# A nanobody against dynein axonemal light chain 1

The binder covers a row of strands and their adjoining loops on dynein axonemal light chain 1 from Stramenopiles, a surface that mixes aromatic, aliphatic and charged side chains. All structures and binding changes described here are computed, not measured.

Target sequence: MKKLRILSLGRNQIKKIEKLDDVSDTLEELWISYNVVATLDGLSGLTNLTTLYVSNNLIKSWDELDKLANLPKLRDVLFVGNPIYENMSKEEQRLNVLKRIPKVAKIDGDMVKQTERDAAMGQ

Starting nanobody: QVQLVESGGGLVQAEGSLRLSCLVSGDIGDDNGLGWYRQAPGKQREFVARIYLGIAIKYADSVRGRFTISKDNSKKTLYLQMGSLQPEDTAVYYCRLIWDSDYWGQGTQVTVSS

A model of the two together, with the target as the first chain:
């Protein structure tokens, strides 16, 4: 069986995350930045996924991040460059990610601080 | 065609510092990962550090706080600043481009004397 841990698919004009069944039990990192992904379907089987880099895509609804909340090992995410961040300060962006994915440890390259976790839980 | 050429290795005393460089040639976009791996005598090649998009950085636990990865896009060069070196850091260090097909450099030897 293939033991692929990192799948790098940047700049491929991908619209839909799909066809990951063959690597779902080994994949730890999915790097899919600079595509045209608008929805975060297709990830539920990636039970070992720790890292999702989806910067510079077309994600515009916070409901998409709810789809990531049940990924048990997800800790490191990039969302910078998606429409979802428009008209928001960096502080607001990070708090909104934390509200949807409370387990995340790193957002857009910066570690999550305890003060940010506290603020997200009080919102 | 992508080529990776490491340099900056050598012999250094424990607690010393070295800076490794990796010159990346070829047409690669900013969406590829670049990293450092190492292989000590008698051991498997292991992850050291990587950087993606200039902002997503990961280190192996054994080097966190001592090593710093960085990239200079204008010079097409990946760096590894290694501080507080210990004998267990002795290895051949390899530059890696993480893409559909992995690309590796030839390696540069780092030897840390006690």
């Amino acid at each position: 069986m293939k033991k692929l841990r990192i799948l790098s698919l940047g700049r491929n004009q991908i619209k839909k995350i799909e066809k990951l069944d063959d690597v779902s039990d080994t994949l730890e990192e999915l790097w899919i930045s600079y595509n045209v992904v608008a929805t975060l379907d297709g990830l539920s089987g990636l039970t070992n996924l720790t890292t999702l880099y989806v910067s510079n895509n077309l994600i515009k609804s916070w409901d998409e991040l709810d789809k990531l909340a049940n990924l048990p090992k997800l800790r490191d995410v990039l969302f910078v460059g998606n429409p979802i961040y428009e008209n928001m300060s960096k502080e607001e962006q990070r708090l909104n990610v934390l509200k949807r994915i409370p387990k995340v440890a790193k957002i857009d390259g910066d570690m999550v601080k305890q003060t940010e976790r506290d603020a997200a839980m009080g919102q | 065609q992508v080529q990776l050429v490491e340099s900056g290795g050598g012999l250094v005393q424990a607690e010393g510092s070295l800076r490794l460089s990796c010159l990346v040639s070829g047409d690669i976009g900013d969406d590829n990962g670049l990293g450092w791996y190492r292989q000590a005598p008698g051991k498997q090649r292991e992850f050291v550090a990587r950087i993606y998009l200039g902002i997503a950085i990961k280190y192996a636990d054994s080097v966190r706080g001592r090593f710093t990865i960085s990239k200079d896009n204008s010079k097409k060069t990946l760096y590894l600043q290694m501080g507080s070196l210990q004998p267990e850091d002795t290895a051949v260090y390899y530059c890696r481009l993480i893409w559909d097909s992995d690309y590796w450099g030839q390696g540069t030897q780092v030897t840390v004397s006690s």

Numbering runs sequentially along each chain, without an antibody scheme. Mutations are in the binder, and each trial is compared with the template, the best design so far.

## D31L/Y52V/L53T

Is D31L/Y52V/L53T a predicted gain, loss or neutral change? A loss, with no reliable placement. In CDR1, D31 forms a salt bridge with target R11; in CDR2, Y52 rests against target W31 and Y53, while L53 grazes the loops. Removing both charge and ring plausibly hurts.

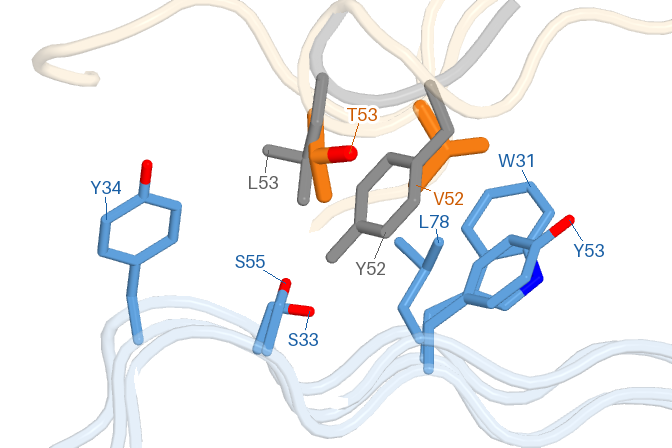
Y52V and L53T near target W31, Y34 and Y53, with old side chains gray, new ones orange and target residues blue. The close-ups each come from a single predicted structure, whose polar contacts are dashed; the description keeps to bonds found in a majority of the models.

## G33A/L53T

Is G33A/L53T worth pursuing? Yes, it is predicted to bind better and becomes the template. The added methyl of A33 in CDR1 meets target W31, probably filling a small gap. T53 stays peripheral, and binder D30 gains contact with target Y34.

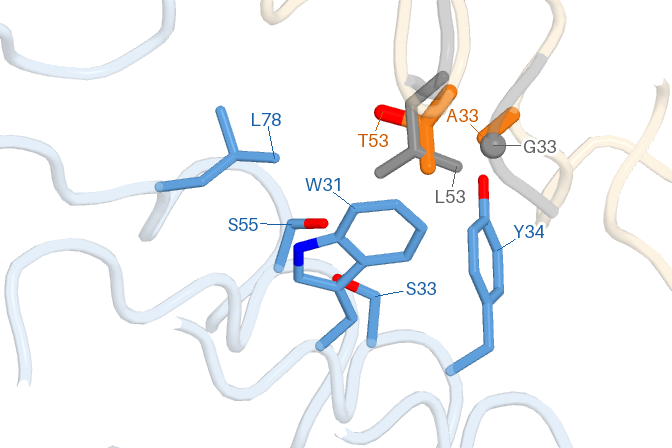
G33A and L53T near target W31, Y34 and L78.

## G29L/D30E/A56P

Would swapping in G29L/D30E/A56P improve the template? No, a large setback is predicted, with no dependable pose. G29 makes no lasting contact, D30 touches target Y34, and A56 lies against target Y53. Losing glycine's flexibility or adding proline's rigidity could distort the loops.

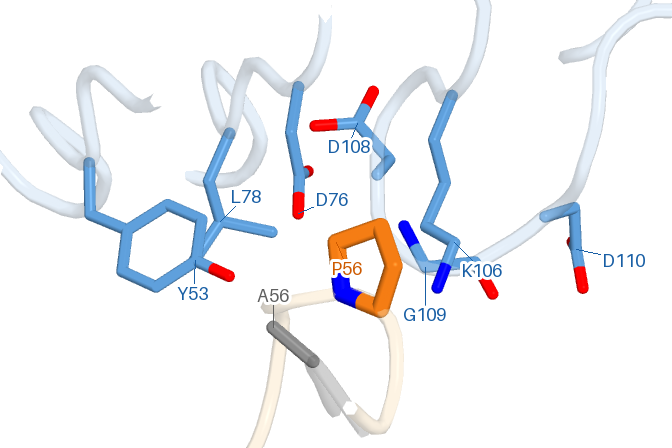
A56P, overlaid on the earlier pose, near target Y53, L78 and K106.

## D30G/W99G/D100E

Can D30G/W99G/D100E be regarded as beneficial? Yes, it is predicted to help and becomes the template. Residue 30 loses target Y34, while CDR3 positions 99 and 100, previously unengaged, now brush target S8.

The binder shifts: D31 gives up its salt bridge to target R11 and hydrogen-bonds to target S8 and the G10 backbone. The new glycines may permit this seating.

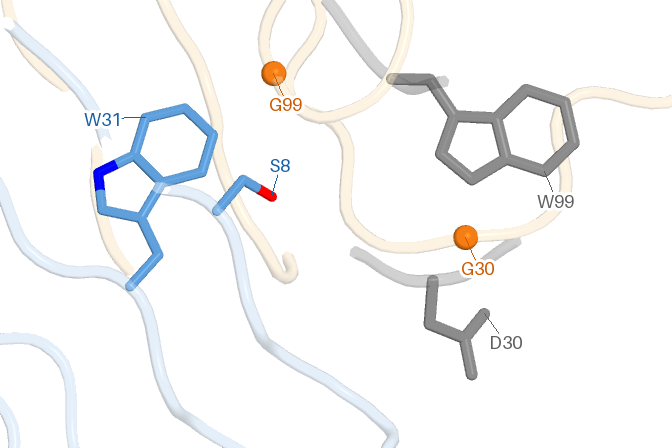
D30G and W99G near target S8 and W31, with the old binder overlaid on the new pose.

## D31Q/I55R

Does D31Q/I55R tend to improve or spoil binding? It is predicted to spoil it badly, leaving placement uncertain. Neutral, longer glutamine may not reproduce D31's hydrogen bonds, and arginine brings charge to a CDR2 position beside hydrophobic target L78 and V80.

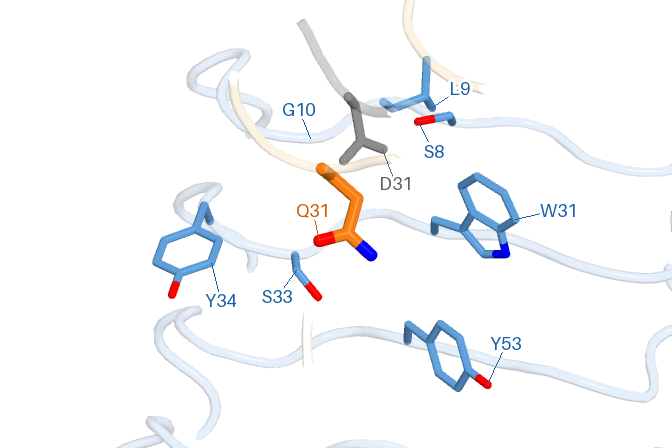
D31Q near target S8, L9 and G10.

## A33L/G99W

Gain, loss or neutral for A33L/G99W? A large predicted loss, without a credible pose. A33 sits against target W31 and G99 skims it, so enlarging both probably crowds the ring. Earlier templates carry W99, but in a different seating.

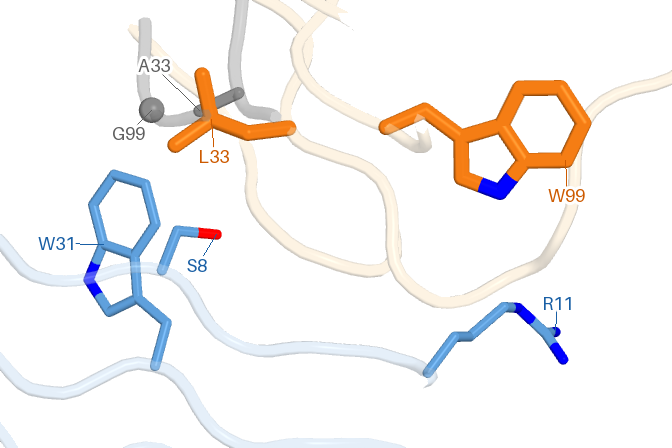
A33L and G99W near target S8, R11 and W31.

## D31S/T53S/I55N

Does D31S/T53S/I55N merit pursuit? No, predicted binding is far worse and the pose unresolved. Serine may be too short for D31's bonds to target S8 and G10. The other mutations remove nonpolar surface that lightly touches target L78.

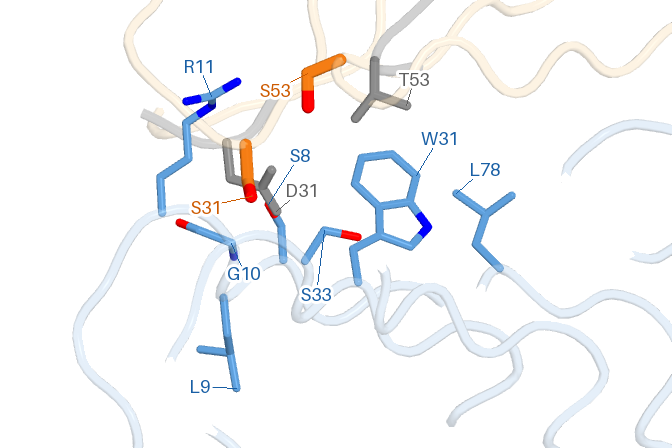
D31S and T53S, overlaid on the earlier pose, near target S8, G10 and L78.

## D31N/N32E/E100D

Would D31N/N32E/E100D improve on the template? No, it is a predicted setback. N31 keeps contact with target G10 but trades aspartate's hydrogen bonds for a bond to the target S33 backbone. Residue 32 leaves target W31, and D100 still grazes target S8.

Binder Y52 gains contacts, while binder K58 loses a salt bridge to target D76. The lost polar interactions may outweigh the gains.

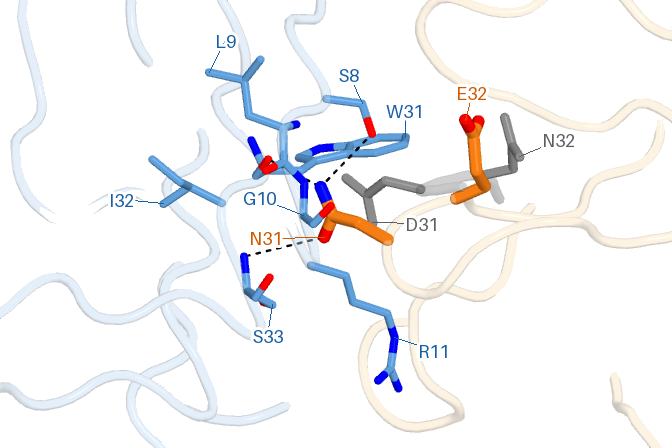
D31N and N32E near target S8, G10, W31 and S33.

## D31E/N32Y

Is D31E/N32Y beneficial for engaging the target? No, it is predicted to be inconsequential, so the template stays. E31 bonds through its backbone to target S8 and G10 and forms a salt bridge with target R11, perhaps offsetting aspartate's lost side-chain bonds. Y32 loses the faint contact with target W31. Extra contacts from binder Y52 and K58 bring no net gain.

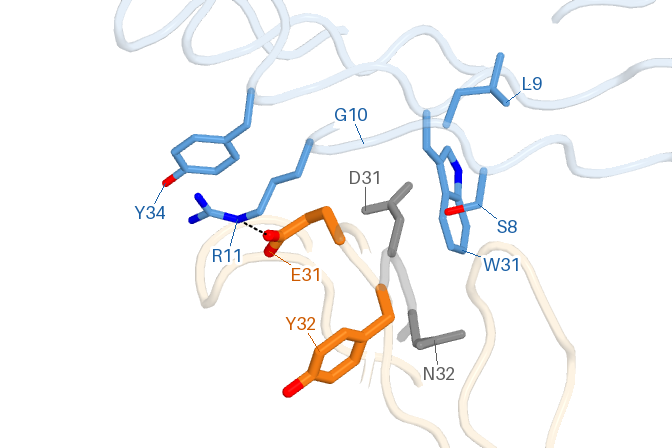
D31E and N32Y near target S8, G10, R11 and Y34.

## D31N/A33F/G99W

Will D31N/A33F/G99W help or harm binding? Severe harm is predicted, with no trustworthy placement. The charge at 31, beside target S8 and G10, disappears, and large rings replace small residues next to target W31. Crowding is again plausible.

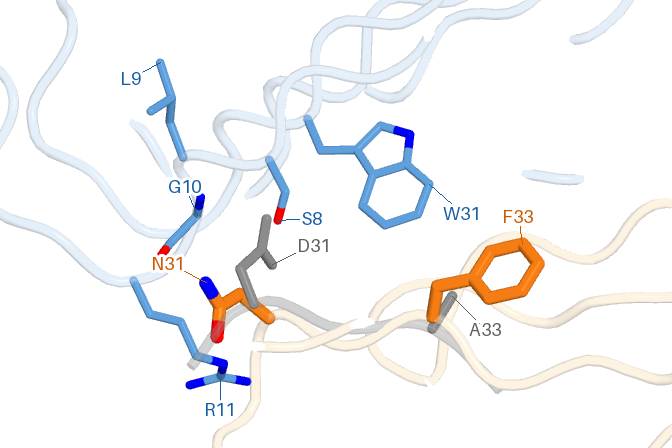
D31N and A33F, overlaid on the earlier pose, near target S8, G10 and W31.

## K58R/R96Y

Does K58R/R96Y count as gain, loss or neutral? Neutral in the prediction, and it is not kept. In CDR2, R58 preserves lysine's links to target T51 and D76 and adds a salt bridge to target E29, although binder R50 loses contact with target W31. Either positive residue seems to suit this acidic patch. CDR3 position 96 stays unengaged.

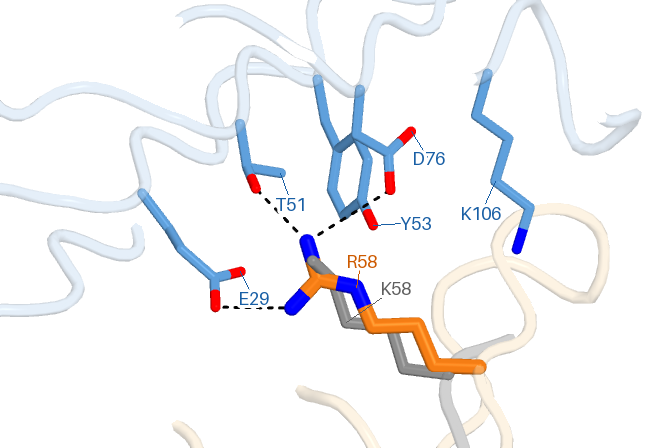
K58R near target E29, T51 and D76.

## R50K/I55N/I98V

Is R50K/I55N/I98V worth taking further? No, it is expected to bind far worse, and no clear pose emerges. In CDR2, R50 pairs with target E29, hydrogen-bonds to target Y53 and lies against target W31, a combination lysine may not manage. The other mutations reduce nonpolar surface near target L78 and I6.

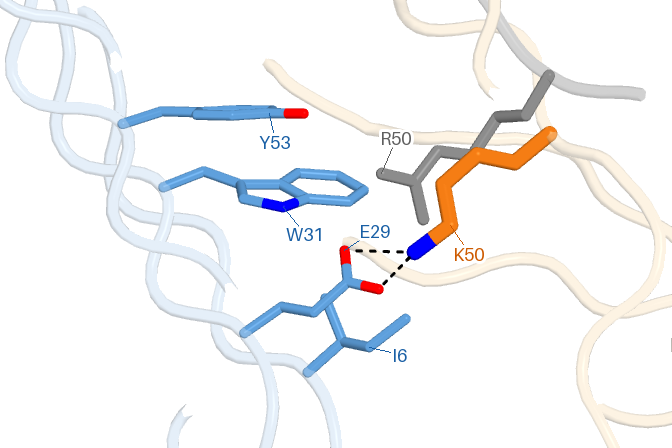
R50K near target E29, W31 and Y53.

## N32S/Y52S/K58N

Would switching to N32S/Y52S/K58N be an improvement? No, a major setback is predicted. The binder lands elsewhere, with the new residues near target D63, D66 and A69. Losing Y52's ring against target W31 and Y53, together with K58's salt bridge to target D76, probably undermines the original site.

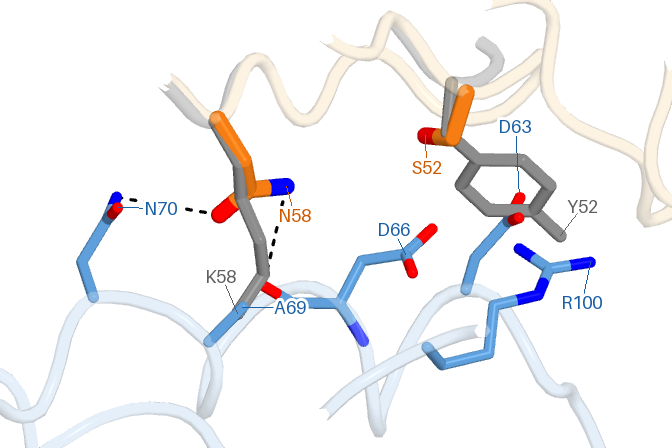
Y52S and K58N near target D63, D66 and A69, with the old binder overlaid on the new pose.

## T53L/I98L/E100L

Can T53L/I98L/E100L be considered beneficial? Yes, a large benefit is predicted, and it becomes the template. Residue 53 moves from grazing target L78 to resting against target Y34, a suitable partner for leucine. L98 keeps light contact with target I6 and W31.

Where E100 only brushes target S8, L100 forms a backbone hydrogen bond to it, and binder I55 settles against target L78. Closer seating may explain the gain, but no single mutation can be credited.

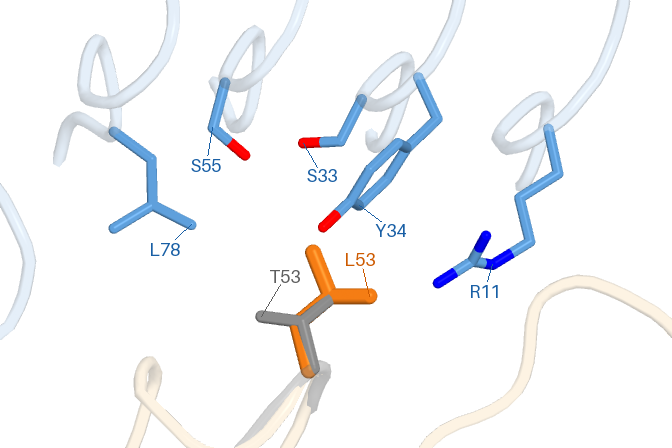
T53L near target Y34, S55 and L78.

## D31G/G99W/L100D

Does D31G/G99W/L100D improve binding or spoil it? It is expected to spoil it severely, leaving the pose in doubt. Glycine deletes the side chain that bonds along target S8 to G10. Added bulk at 99 and charge at 100 may also disturb L100's backbone bond to target S8.

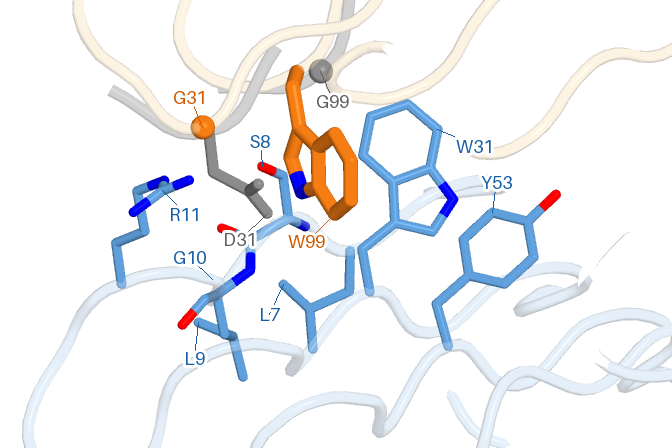
D31G and G99W, overlaid on the earlier pose, near target S8, G10 and W31.

## R50L/Y52L/G99N

Is R50L/Y52L/G99N a gain, a loss or neutral? A large predicted loss, with no convincing placement. Leucine cannot make R50's polar bonds to target E29 and Y53, nor offer Y52's flat face to target W31. Asparagine adds a side chain near target S8.

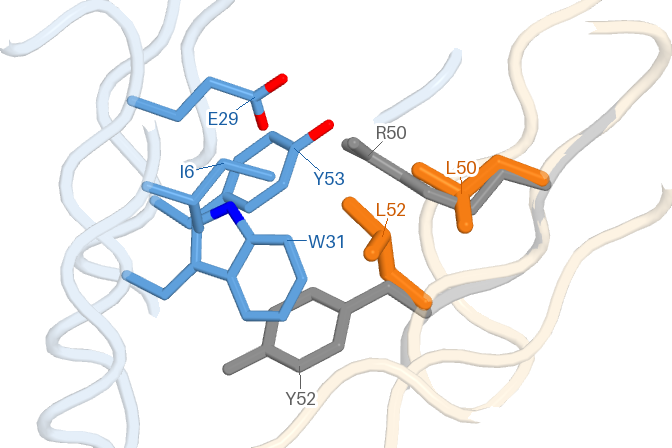
R50L and Y52L, overlaid on the earlier pose, near target E29, W31 and Y53.

## Y52Q/I55S/G99P

Should Y52Q/I55S/G99P be pursued? No, computed binding is far worse and the pose unreliable. Polar side chains replace those covering target W31, Y53 and L78, while proline stiffens CDR3 near target S8. Any of these could contribute.

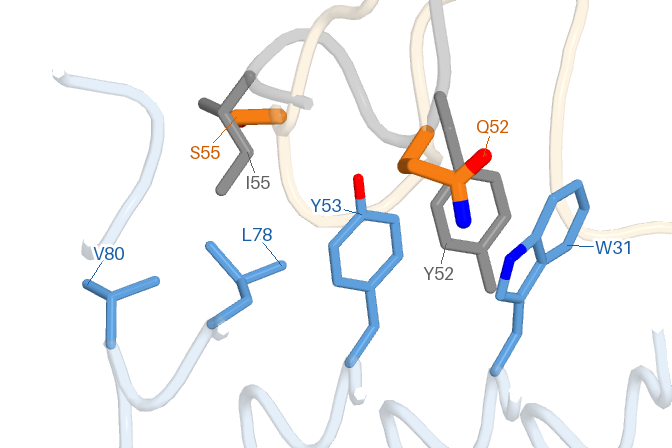
Y52Q and I55S near target W31, Y53 and L78.

## The resulting design

The best design comes from the T53L/I98L/E100L trial and differs from the start by D30G/G33A/I98L/W99G/D100L. It has a confidently modelled interface and is predicted to bind far better than the start.

Final sequence: QVQLVESGGGLVQAEGSLRLSCLVSGDIGGDNALGWYRQAPGKQREFVARIYLGIAIKYADSVRGRFTISKDNSKKTLYLQMGSLQPEDTAVYYCRLLGLSDYWGQGTQVTVSS

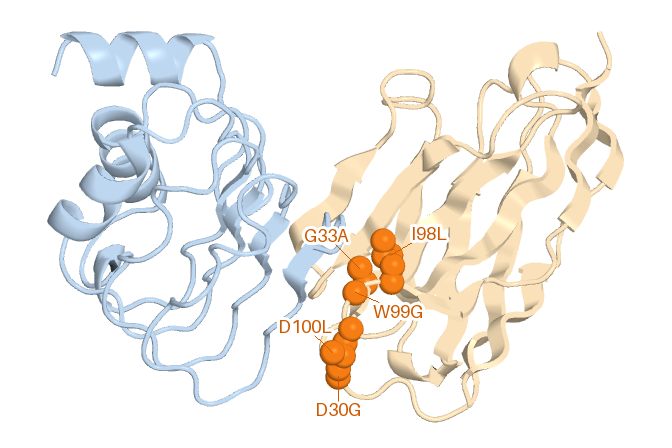
The final complex, with the target pale blue, the binder pale orange and side chains that differ from the start as orange spheres.

## What this target wants

The predictions favor a nonpolar center: binder A33 against target W31, Y52 against target W31 and Y53, and L53 against target Y34. Binder I55 and A56 cover target L78.

Around it, they favor an acid at binder position 31, with aspartate bonding along target S8 to G10 and glutamate a comparable option. Binder R50 pairs with target E29, and lysine or arginine at 58 with target D76. The backbones of binder I57 and L100 bond to target K106 and S8.

The predictions discourage bulk at 33, replacing G99 in this seating, neutral residues at 31, polar residues at 55, and giving up R50 or Y52. Every trial combines mutations, so these preferences are inferences from recurring patterns.